User: How can an antibody grip a site that mixes greasy side chains with polar groups and backbone needing hydrogen-bond partners? The target is a DUF1694 domain-containing protein from Bacillaceae.

Target sequence: MKDRMEQILAEGIYGKSELKPEEKALFLSNFAERVIISLTKSQVRKRGTYQELEQFMSKYPSSRLYINGTMNYSFYGDYIQLANKKRIPFTIVNDSKTSPLGIVLASGQATPDDPVFVQDELYQDDLKNR

Starting antibody Fv: VH: QITLKESGPTLVKPTQTLTLTCTFSGFSDDDDGPMISWIRQPPGKALEWLALIIGEEFGANNPSLKSRLTVTKDTSKNQVVLTMTNMDPVDTATYYCARLGDVMQPAYWGQGTLVTVSS VL: DIQMTQSPSSLSTSVGDRVTITCRASQGIQEALAWYQQKPGKAPKLLIYEANKLQSGVASRFSGSGSGTDFTFTISSLQPEDVATYFCQQAFLLDRTFGQGTKLEIK

The two are predicted to dock like this:
Amino acid sequence: MKDRMEQILAEGIYGKSELKPEEKALFLSNFAERVIISLTKSQVRKRGTYQELEQFMSKYPSSRLYINGTMNYSFYGDYIQLANKKRIPFTIVNDSKTSPLGIVLASGQATPDDPVFVQDELYQDDLKNR
Amino acid sequence: QITLKESGPTLVKPTQTLTLTCTFSGFSDDDDGPMISWIRQPPGKALEWLALIIGEEFGANNPSLKSRLTVTKDTSKNQVVLTMTNMDPVDTATYYCARLGDVMQPAYWGQGTLVTVSS
Amino acid sequence: DIQMTQSPSSLSTSVGDRVTITCRASQGIQEALAWYQQKPGKAPKLLIYEANKLQSGVASRFSGSGSGTDFTFTISSLQPEDVATYFCQQAFLLDRTFGQGTKLEIK
């Protein structure tokens, strides 16, 4: 889990990869270069919504929210309402059982920065446990 | 095979409350059940979205009607219930429930039930 | 609220003809558009979602294209069973607005 995520990011950082099937599987059908911010399933299950995600929705109004459909919808319903309020469309990705990510915010264009992760205690626990 | 069926009264008097039930079956064994929307169509007119429900706790109502609408979902009974208060003759329509697809589009529709509002 | 405007409001053409119906959104909706067929006395049937994706079990003569604000629905060769009203619907925001419909008839 941890090694796979670090490997995928390292390959993207070093500019290698014309085919990135594991990268799209990890980022809910997105290439890493289009990913703005991601939340793990545990982070999505936390009560409320992550403020960092809301801030990026405001900064990237042409983005789209991708949701891991393997989660109970009670966990992502607030994120759907947030996206709707911010006028961000969403897609539920049902073929995503192998991804530890619950939500990905992505642009239609490559971004200059690497994907952002909120590296809080839940994120660190996910790297160790799942 | 996904199936949905609307049930409830076909005649309602003005000012009364309408209660319609959508019973669903044939979905995957997902514990959460399907995401459901209510849509109506007055005779000869366009479709009008009424509400959606995502799980037992989350939904959205059409803003022009939201004070009149309540939608509840009971996954253990395979039911979604629409309640609409203060019915008026302009609310005469065929009422449909539909299962939403991955991008929240009404993908699988019930046959509909015509509700007539008159004295 | 995103308004959906269809054109034409009605269309009469011959079996075998190519049919084109357009839908315009009042603001950009990316590819978040669906097309429905409704025959008299029946519930709507989803034909196309995400602008150009064919729903399972739908005949290949139906297709869609477009993005942003302008969308096109096409029947490549009209069949007698295609007589119906066709609706577009935006799936971009939670308030799922529908177009007013296009009634398709055979001459």

Reply: It has to cover the hydrophobic surface while replacing the hydrogen bonds that polar groups lose with water. Every structure and outcome here is computed, with nothing measured at the bench. H: and L: mark the binder's heavy and light chains, target residues have no prefix, and numbering is sequential along each chain.

At the start, the heavy loops reach the target around Tyr73 and along the strand from Phe90 to Ile92. The light loops meet Ile80, Asn84, Arg87, Pro89 and Phe90.

User: Trial 1 swaps H:methionine 35 to valine and L:leucine 93 to asparagine. The methionine rests on Ile92 and the leucine on Arg87. What happens?

Reply: The pair ranks far worse than the start, and no reliable binding arrangement emerges. Both swaps remove hydrophobic surface, a plausible cause, but their effects cannot be separated.

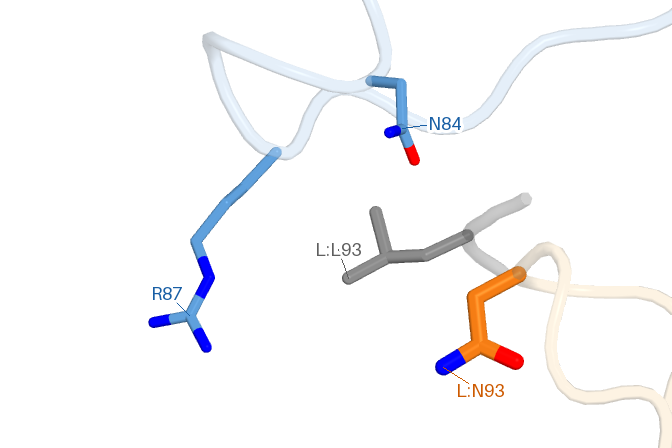
L:leucine 93 to asparagine near Asn84 and Arg87, with the old side chain gray, the new one orange and target residues blue. The close-ups each come from a single predicted structure, whose polar contacts are dashed; the text counts only contacts that most of the models share.

User: Trial 2 changes H:glycine 55 to isoleucine, where the glycine only grazes Tyr73. How does it fare?

Reply: It is predicted to be severely damaging. The antibody cannot be placed with confidence, perhaps because this CDR-H2 position needs a backbone shape that glycine adopts easily and isoleucine resists.

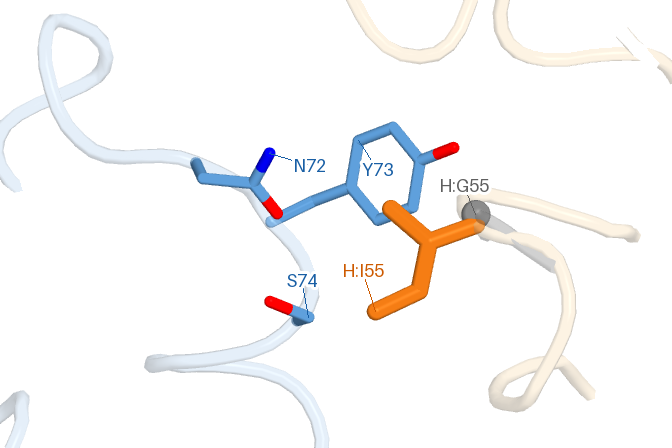
H:glycine 55 to isoleucine, beside Asn72, Tyr73 and Ser74.

User: Trial 3 combines H:aspartate 32 to asparagine with H:glycine 59 to alanine. The aspartate hydrogen-bonds to Asn72 and meets Tyr73 through packing and a backbone hydrogen bond. The glycine's backbone bonds to Gln81.

Reply: This ranks better, and both swaps are carried forward. H:Asn32 hydrogen-bonds to the backbone of Gly69 and Met71 and lies against Asn72 and Tyr73, while H:Ala59 just brushes Gln81. Unlike aspartate, asparagine has a side chain that can donate hydrogen bonds to backbone carbonyls. That may suit this target loop, though neither swap can be credited alone.

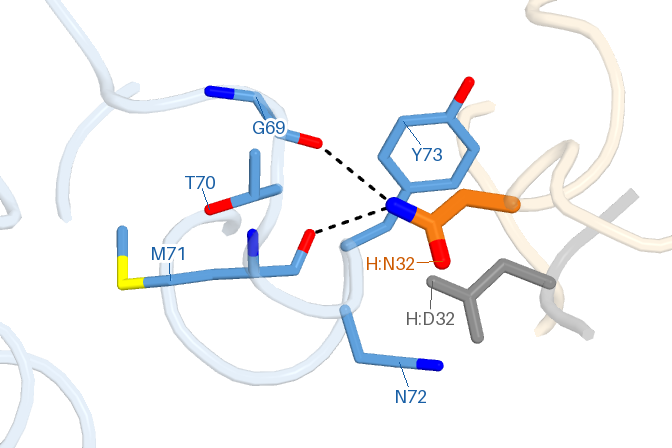
H:aspartate 32 to asparagine, with the target stretch from Gly69 to Tyr73.

User: In trial 4, the swap is H:glycine 55 to tryptophan, at that glancing contact with Tyr73. What is predicted?

Reply: It underperforms the best design so far in silico. The tryptophan does lie against Tyr73 and Ser74, and L:Leu93 gains contact with Asn84. The added packing may fail to repay the cost of losing glycine's backbone freedom.

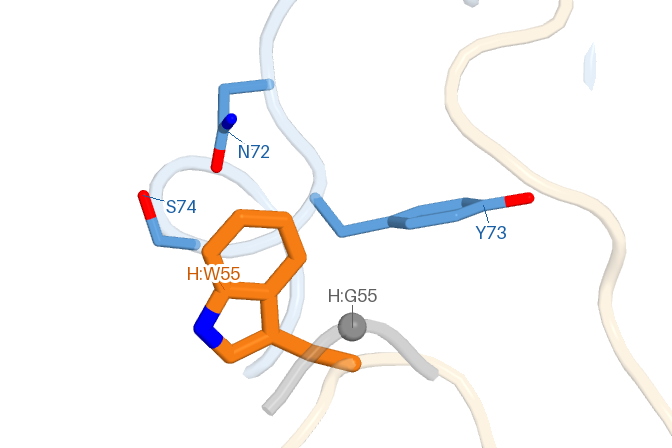
H:glycine 55 to tryptophan, beside Asn72, Tyr73 and Ser74.

User: Trial 5 repeats H:glycine 55 to isoleucine next to Tyr73, now with H:Asn32 and H:Ala59 present. What is the result in this setting?

Reply: It ranks far worse, again without a trustworthy placement. Since the larger tryptophan does less harm, size alone is an unlikely explanation. Isoleucine's branching close to the backbone may be especially awkward here.

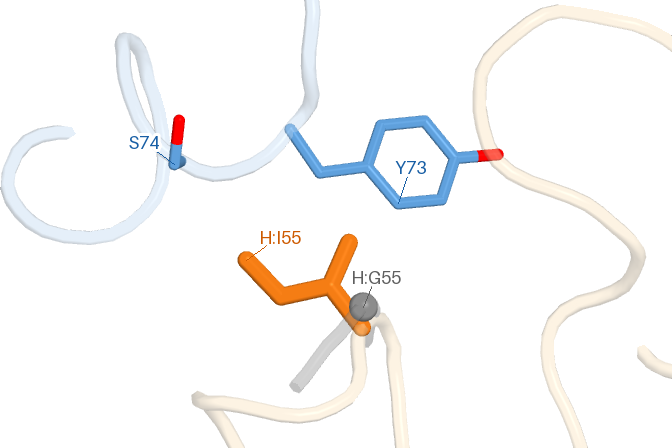
H:glycine 55 to isoleucine, with Tyr73 and Ser74.

User: Trial 6 pairs H:asparagine 32 to isoleucine with L:glutamine 27 to tryptophan. The asparagine bonds to the Gly69 and Met71 backbone and touches Asn72 and Tyr73. The glutamine hydrogen-bonds to Arg87.

Reply: The pair is predicted to be tolerated, ranking about level, and is not kept. H:Ile32 only skims Tyr73 and Asn94, while L:Trp27 leans on Arg87. Aromatic rings pair well with arginine, so a gain there might offset the lost hydrogen bonds, but both swaps could also be nearly neutral.

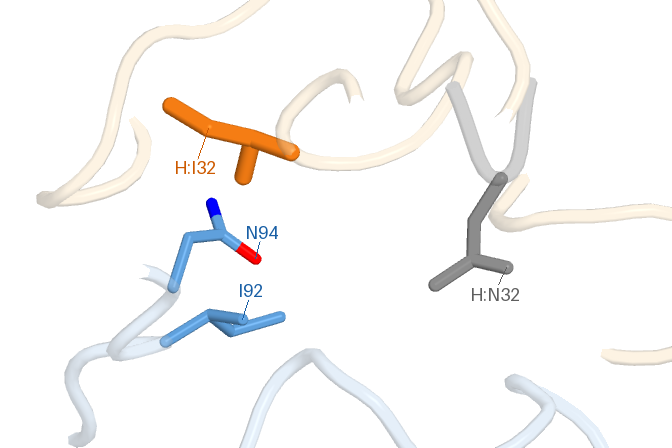
H:asparagine 32 to isoleucine, with Ile92 and Asn94.

User: Trial 7 takes H:aspartate 31 to threonine. That aspartate has no lasting contact with the target. Does the swap matter?

Reply: The variant is expected to be a stronger binder and becomes the best design so far. H:Thr31 sits against Thr70 and hydrogen-bonds to its backbone. Threonine offers both a hydroxyl and a methyl group, and this foothold apparently outweighs two losses: the bond from H:Asn32 to Gly69 and the contact of H:Ile54 with Tyr73.

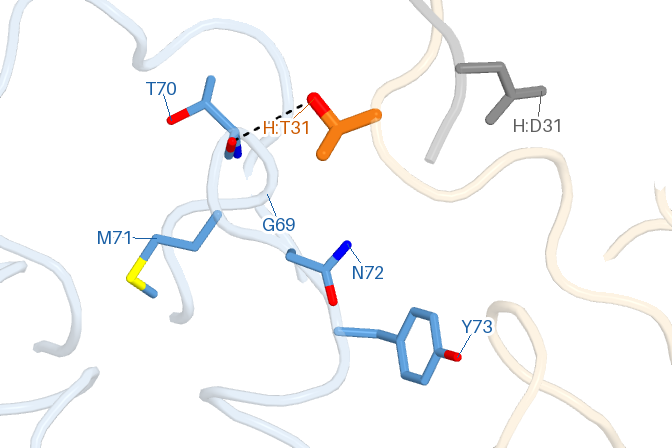
H:aspartate 31 to threonine, with Thr70 and its neighbors from Gly69 to Tyr73.

User: What about trial 8, L:aspartate 95 to glutamate? This aspartate also lacks a steady partner on the target.

Reply: The ranking is essentially unchanged, so the aspartate stays. The longer glutamate reaches Asn84 and forms a hydrogen bond, which may be worth little more than the bonds to water it replaces.

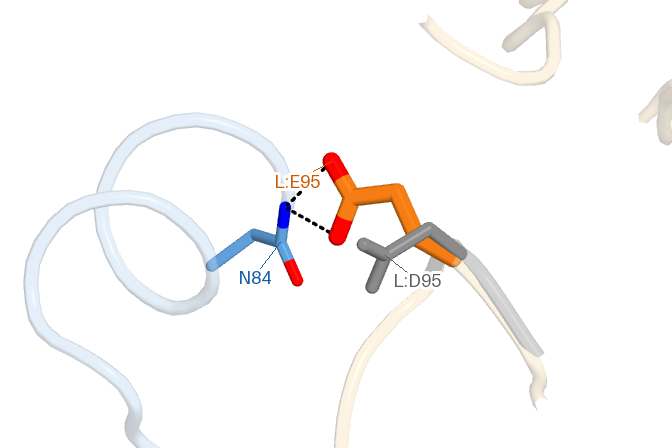
L:aspartate 95 to glutamate, beside Asn84.

User: Trial 9 joins H:aspartate 102 to glycine with L:glutamine 30 to arginine. The aspartate shares a backbone-to-backbone hydrogen bond with Ile92. The glutamine touches Ser62 and Pro89 and bonds to the backbone of Ser63.

Reply: Together they underperform badly in silico, leaving no dependable complex to inspect. Glycine may loosen CDR-H3 where it meets the target strand, and arginine may be unwelcome near the target's Arg64. This trial cannot divide the blame.

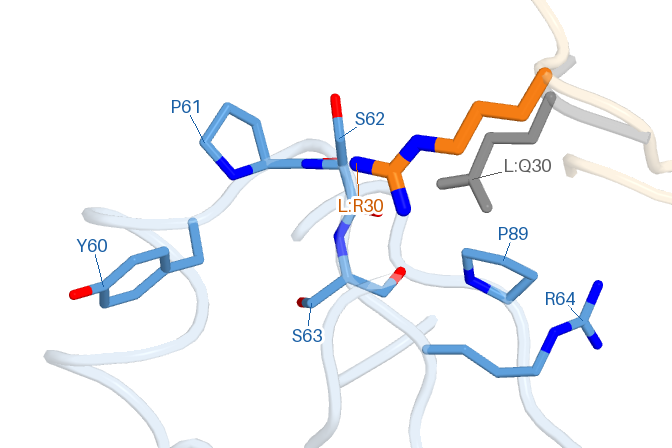
L:glutamine 30 to arginine, with Pro89 and the stretch from Tyr60 to Arg64.

User: Trial 10 swaps L:leucine 93 to tryptophan, where the leucine lies against Arg87. How does that rank?

Reply: Far worse than the best design so far. With no convincing placement, there are no new contacts to read. One possibility is that the broad, rigid ring cannot fit the space leucine occupies.

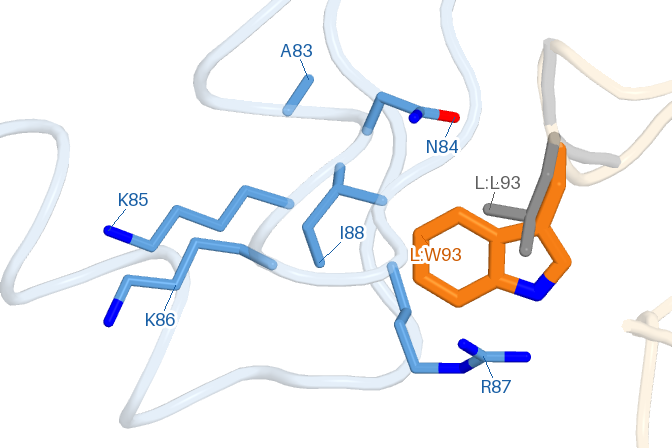
L:leucine 93 to tryptophan, with target residues Ala83 to Ile88.

User: Trial 11 changes H:asparagine 32 to tyrosine and L:leucine 94 to glycine. The asparagine now bonds to Tyr76 and the backbone of Met71 and Tyr73. The leucine nestles among Ile80, Asn84 and Phe90, with its backbone bonded to Asn84.

Reply: This is expected to be a much weaker binder, and its position on the target is unresolved. Glycine removes a hydrophobic anchor, while tyrosine replaces a compact amide with a large ring. Either or both could be responsible.

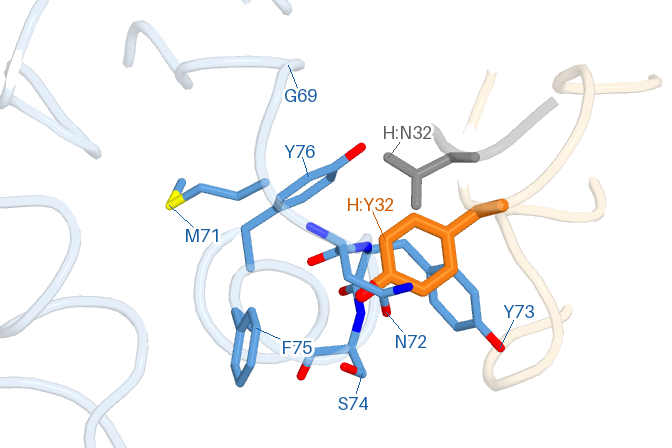
H:asparagine 32 to tyrosine, with Gly69 and the stretch from Met71 to Tyr76.

User: Trial 12 is H:methionine 104 to phenylalanine. The methionine contacts Phe90. What follows?

Reply: The design ranks worse. The new ring touches both Phe90 and Ile92, and H:Ile54 regains Tyr73, but H:Thr31 loses its packing against Thr70. Flexible methionine may fit this patch without disturbing the neighboring loops as a rigid ring could.

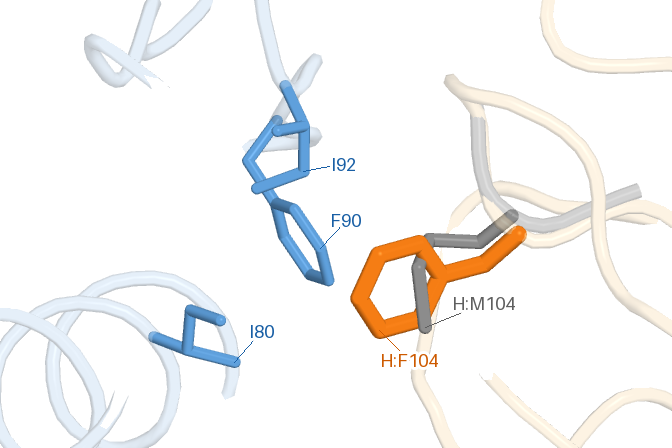
H:methionine 104 to phenylalanine, among Ile80, Phe90 and Ile92.

User: Trial 13 swaps H:phenylalanine 58 to serine. The ring covers Gly77, Ile80 and Gln81. How does it come out?

Reply: The swap is predicted to be advantageous and is carried forward. Serine itself makes no stable target contact, but H:Ile54 now meets Tyr73 and Ile92, and the H:Ala59 backbone bonds to Gln81. Meanwhile, H:Glu57 loses its contacts with Tyr73, and L:Gln30 its bond to Ser63. Removing the ring may let CDR-H2 settle into a better overall fit.

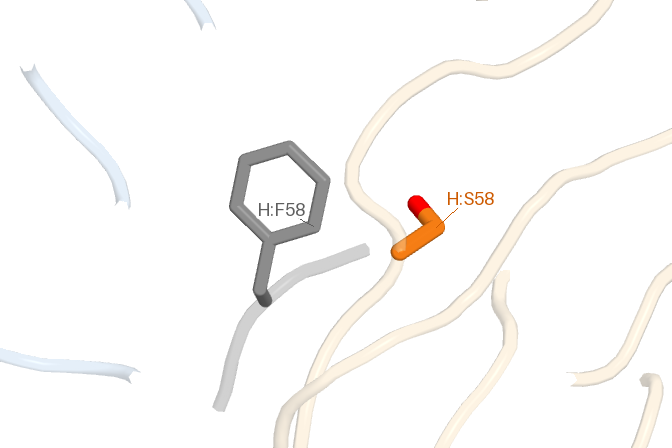
H:phenylalanine 58 to serine, with no target residue near enough to be drawn.

User: Trial 14 makes the swap of H:aspartate 102 to glycine alone. By now the aspartate only brushes Thr91 and Ile92.

Reply: It ranks far worse, with no credible docking arrangement, so this swap is damaging in the predictions even without L:Arg30. Such faint contacts do not explain the loss. The aspartate may help hold CDR-H3 in shape.

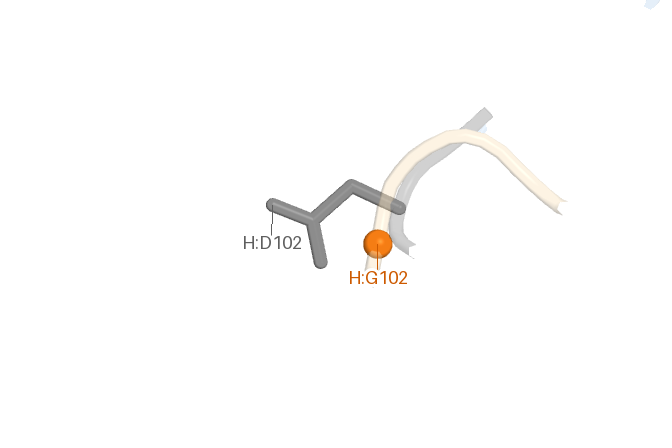
H:aspartate 102 to glycine, with no target residue within drawing distance.

User: Trial 15 changes H:aspartate 29 to leucine, at a position with no consistent target contact. What is the effect?

Reply: The variant is expected to be a weaker binder. Leucine finds no steady partner either, but H:Thr31 loses its bond to Thr70, and H:Asn32 loses its packing with Tyr73 and its bond to Tyr76. This suggests that H:Asp29 helps position the rest of CDR-H1.

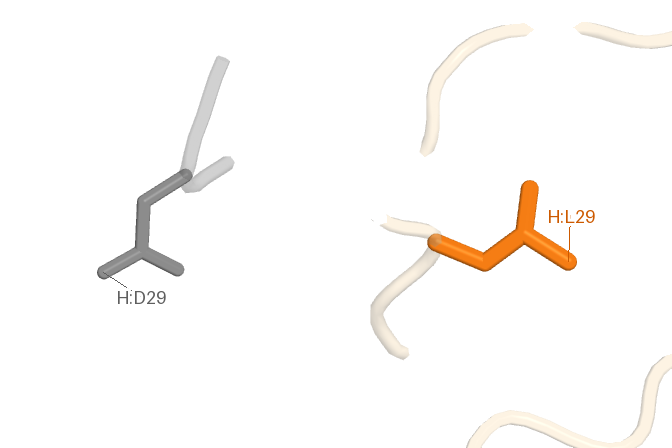
H:aspartate 29 to leucine, with no target residue close enough to appear.

User: Trial 16 swaps L:leucine 93 to serine. The leucine currently touches Asn84 and Arg87. What happens?

Reply: It underperforms by a wide margin in silico. The antibody sits differently, with L:Ser93 grazing Asn72. Since both serine and tryptophan fare poorly, this position probably needs a hydrophobic side chain of about leucine's size.

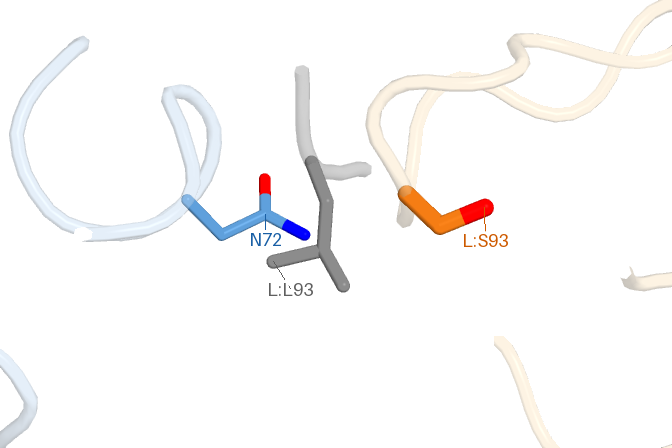
L:leucine 93 to serine, with Asn72.

User: Which design is best overall?

Reply: The one from trial 13: VH: QITLKESGPTLVKPTQTLTLTCTFSGFSDDTNGPMISWIRQPPGKALEWLALIIGEESAANNPSLKSRLTVTKDTSKNQVVLTMTNMDPVDTATYYCARLGDVMQPAYWGQGTLVTVSS VL: DIQMTQSPSSLSTSVGDRVTITCRASQGIQEALAWYQQKPGKAPKLLIYEANKLQSGVASRFSGSGSGTDFTFTISSLQPEDVATYFCQQAFLLDRTFGQGTKLEIK

It carries H:aspartate 31 to threonine, H:aspartate 32 to asparagine, H:phenylalanine 58 to serine and H:glycine 59 to alanine. It ranks far better than the start, although confidence in its predicted interface is only moderate.

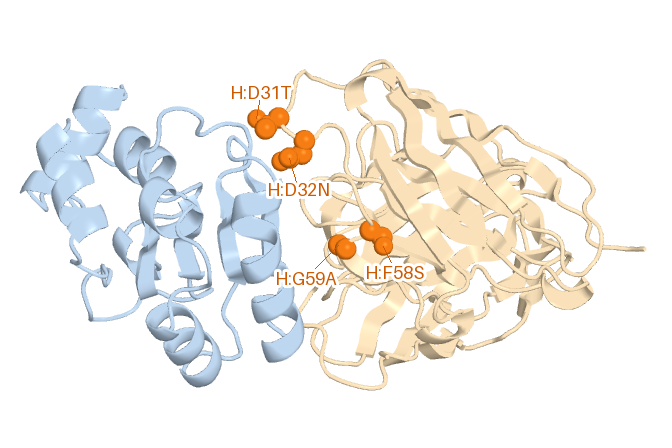
The whole final complex, with the target pale blue, the binder pale orange and side chains that differ from the start as orange spheres.

User: What does this target want from a binder?

Reply: The predictions favor a hydrophobic center with compact polar groups beside it. H:Met35, H:Ile54, H:Met104, L:Phe92 and L:Leu94 together cover Tyr73, Ile80, Pro89, Phe90 and Ile92, while L:Leu93 supplies a medium-sized aliphatic group against Asn84 and Arg87. H:Thr31 and H:Asn32 hydrogen-bond to the target backbone from Thr70 to Tyr73, though H:Ile32 is tolerated in one pairing. The modelled interface also has hydrogen bonds from L:Gln27 to Arg87 and from the H:Ala59 backbone to Gln81, plus a salt bridge from L:Glu50 to Arg64 that no trial probes.

They also favor small H:Ser58 and keeping H:Gly55, H:Asp29 and H:Asp102, probably for loop shape. They disfavor phenylalanine in place of H:Met104 and much larger or smaller replacements for L:Leu93. Added contact alone is a poor guide here, because a swap can also change how the surrounding loops meet the target.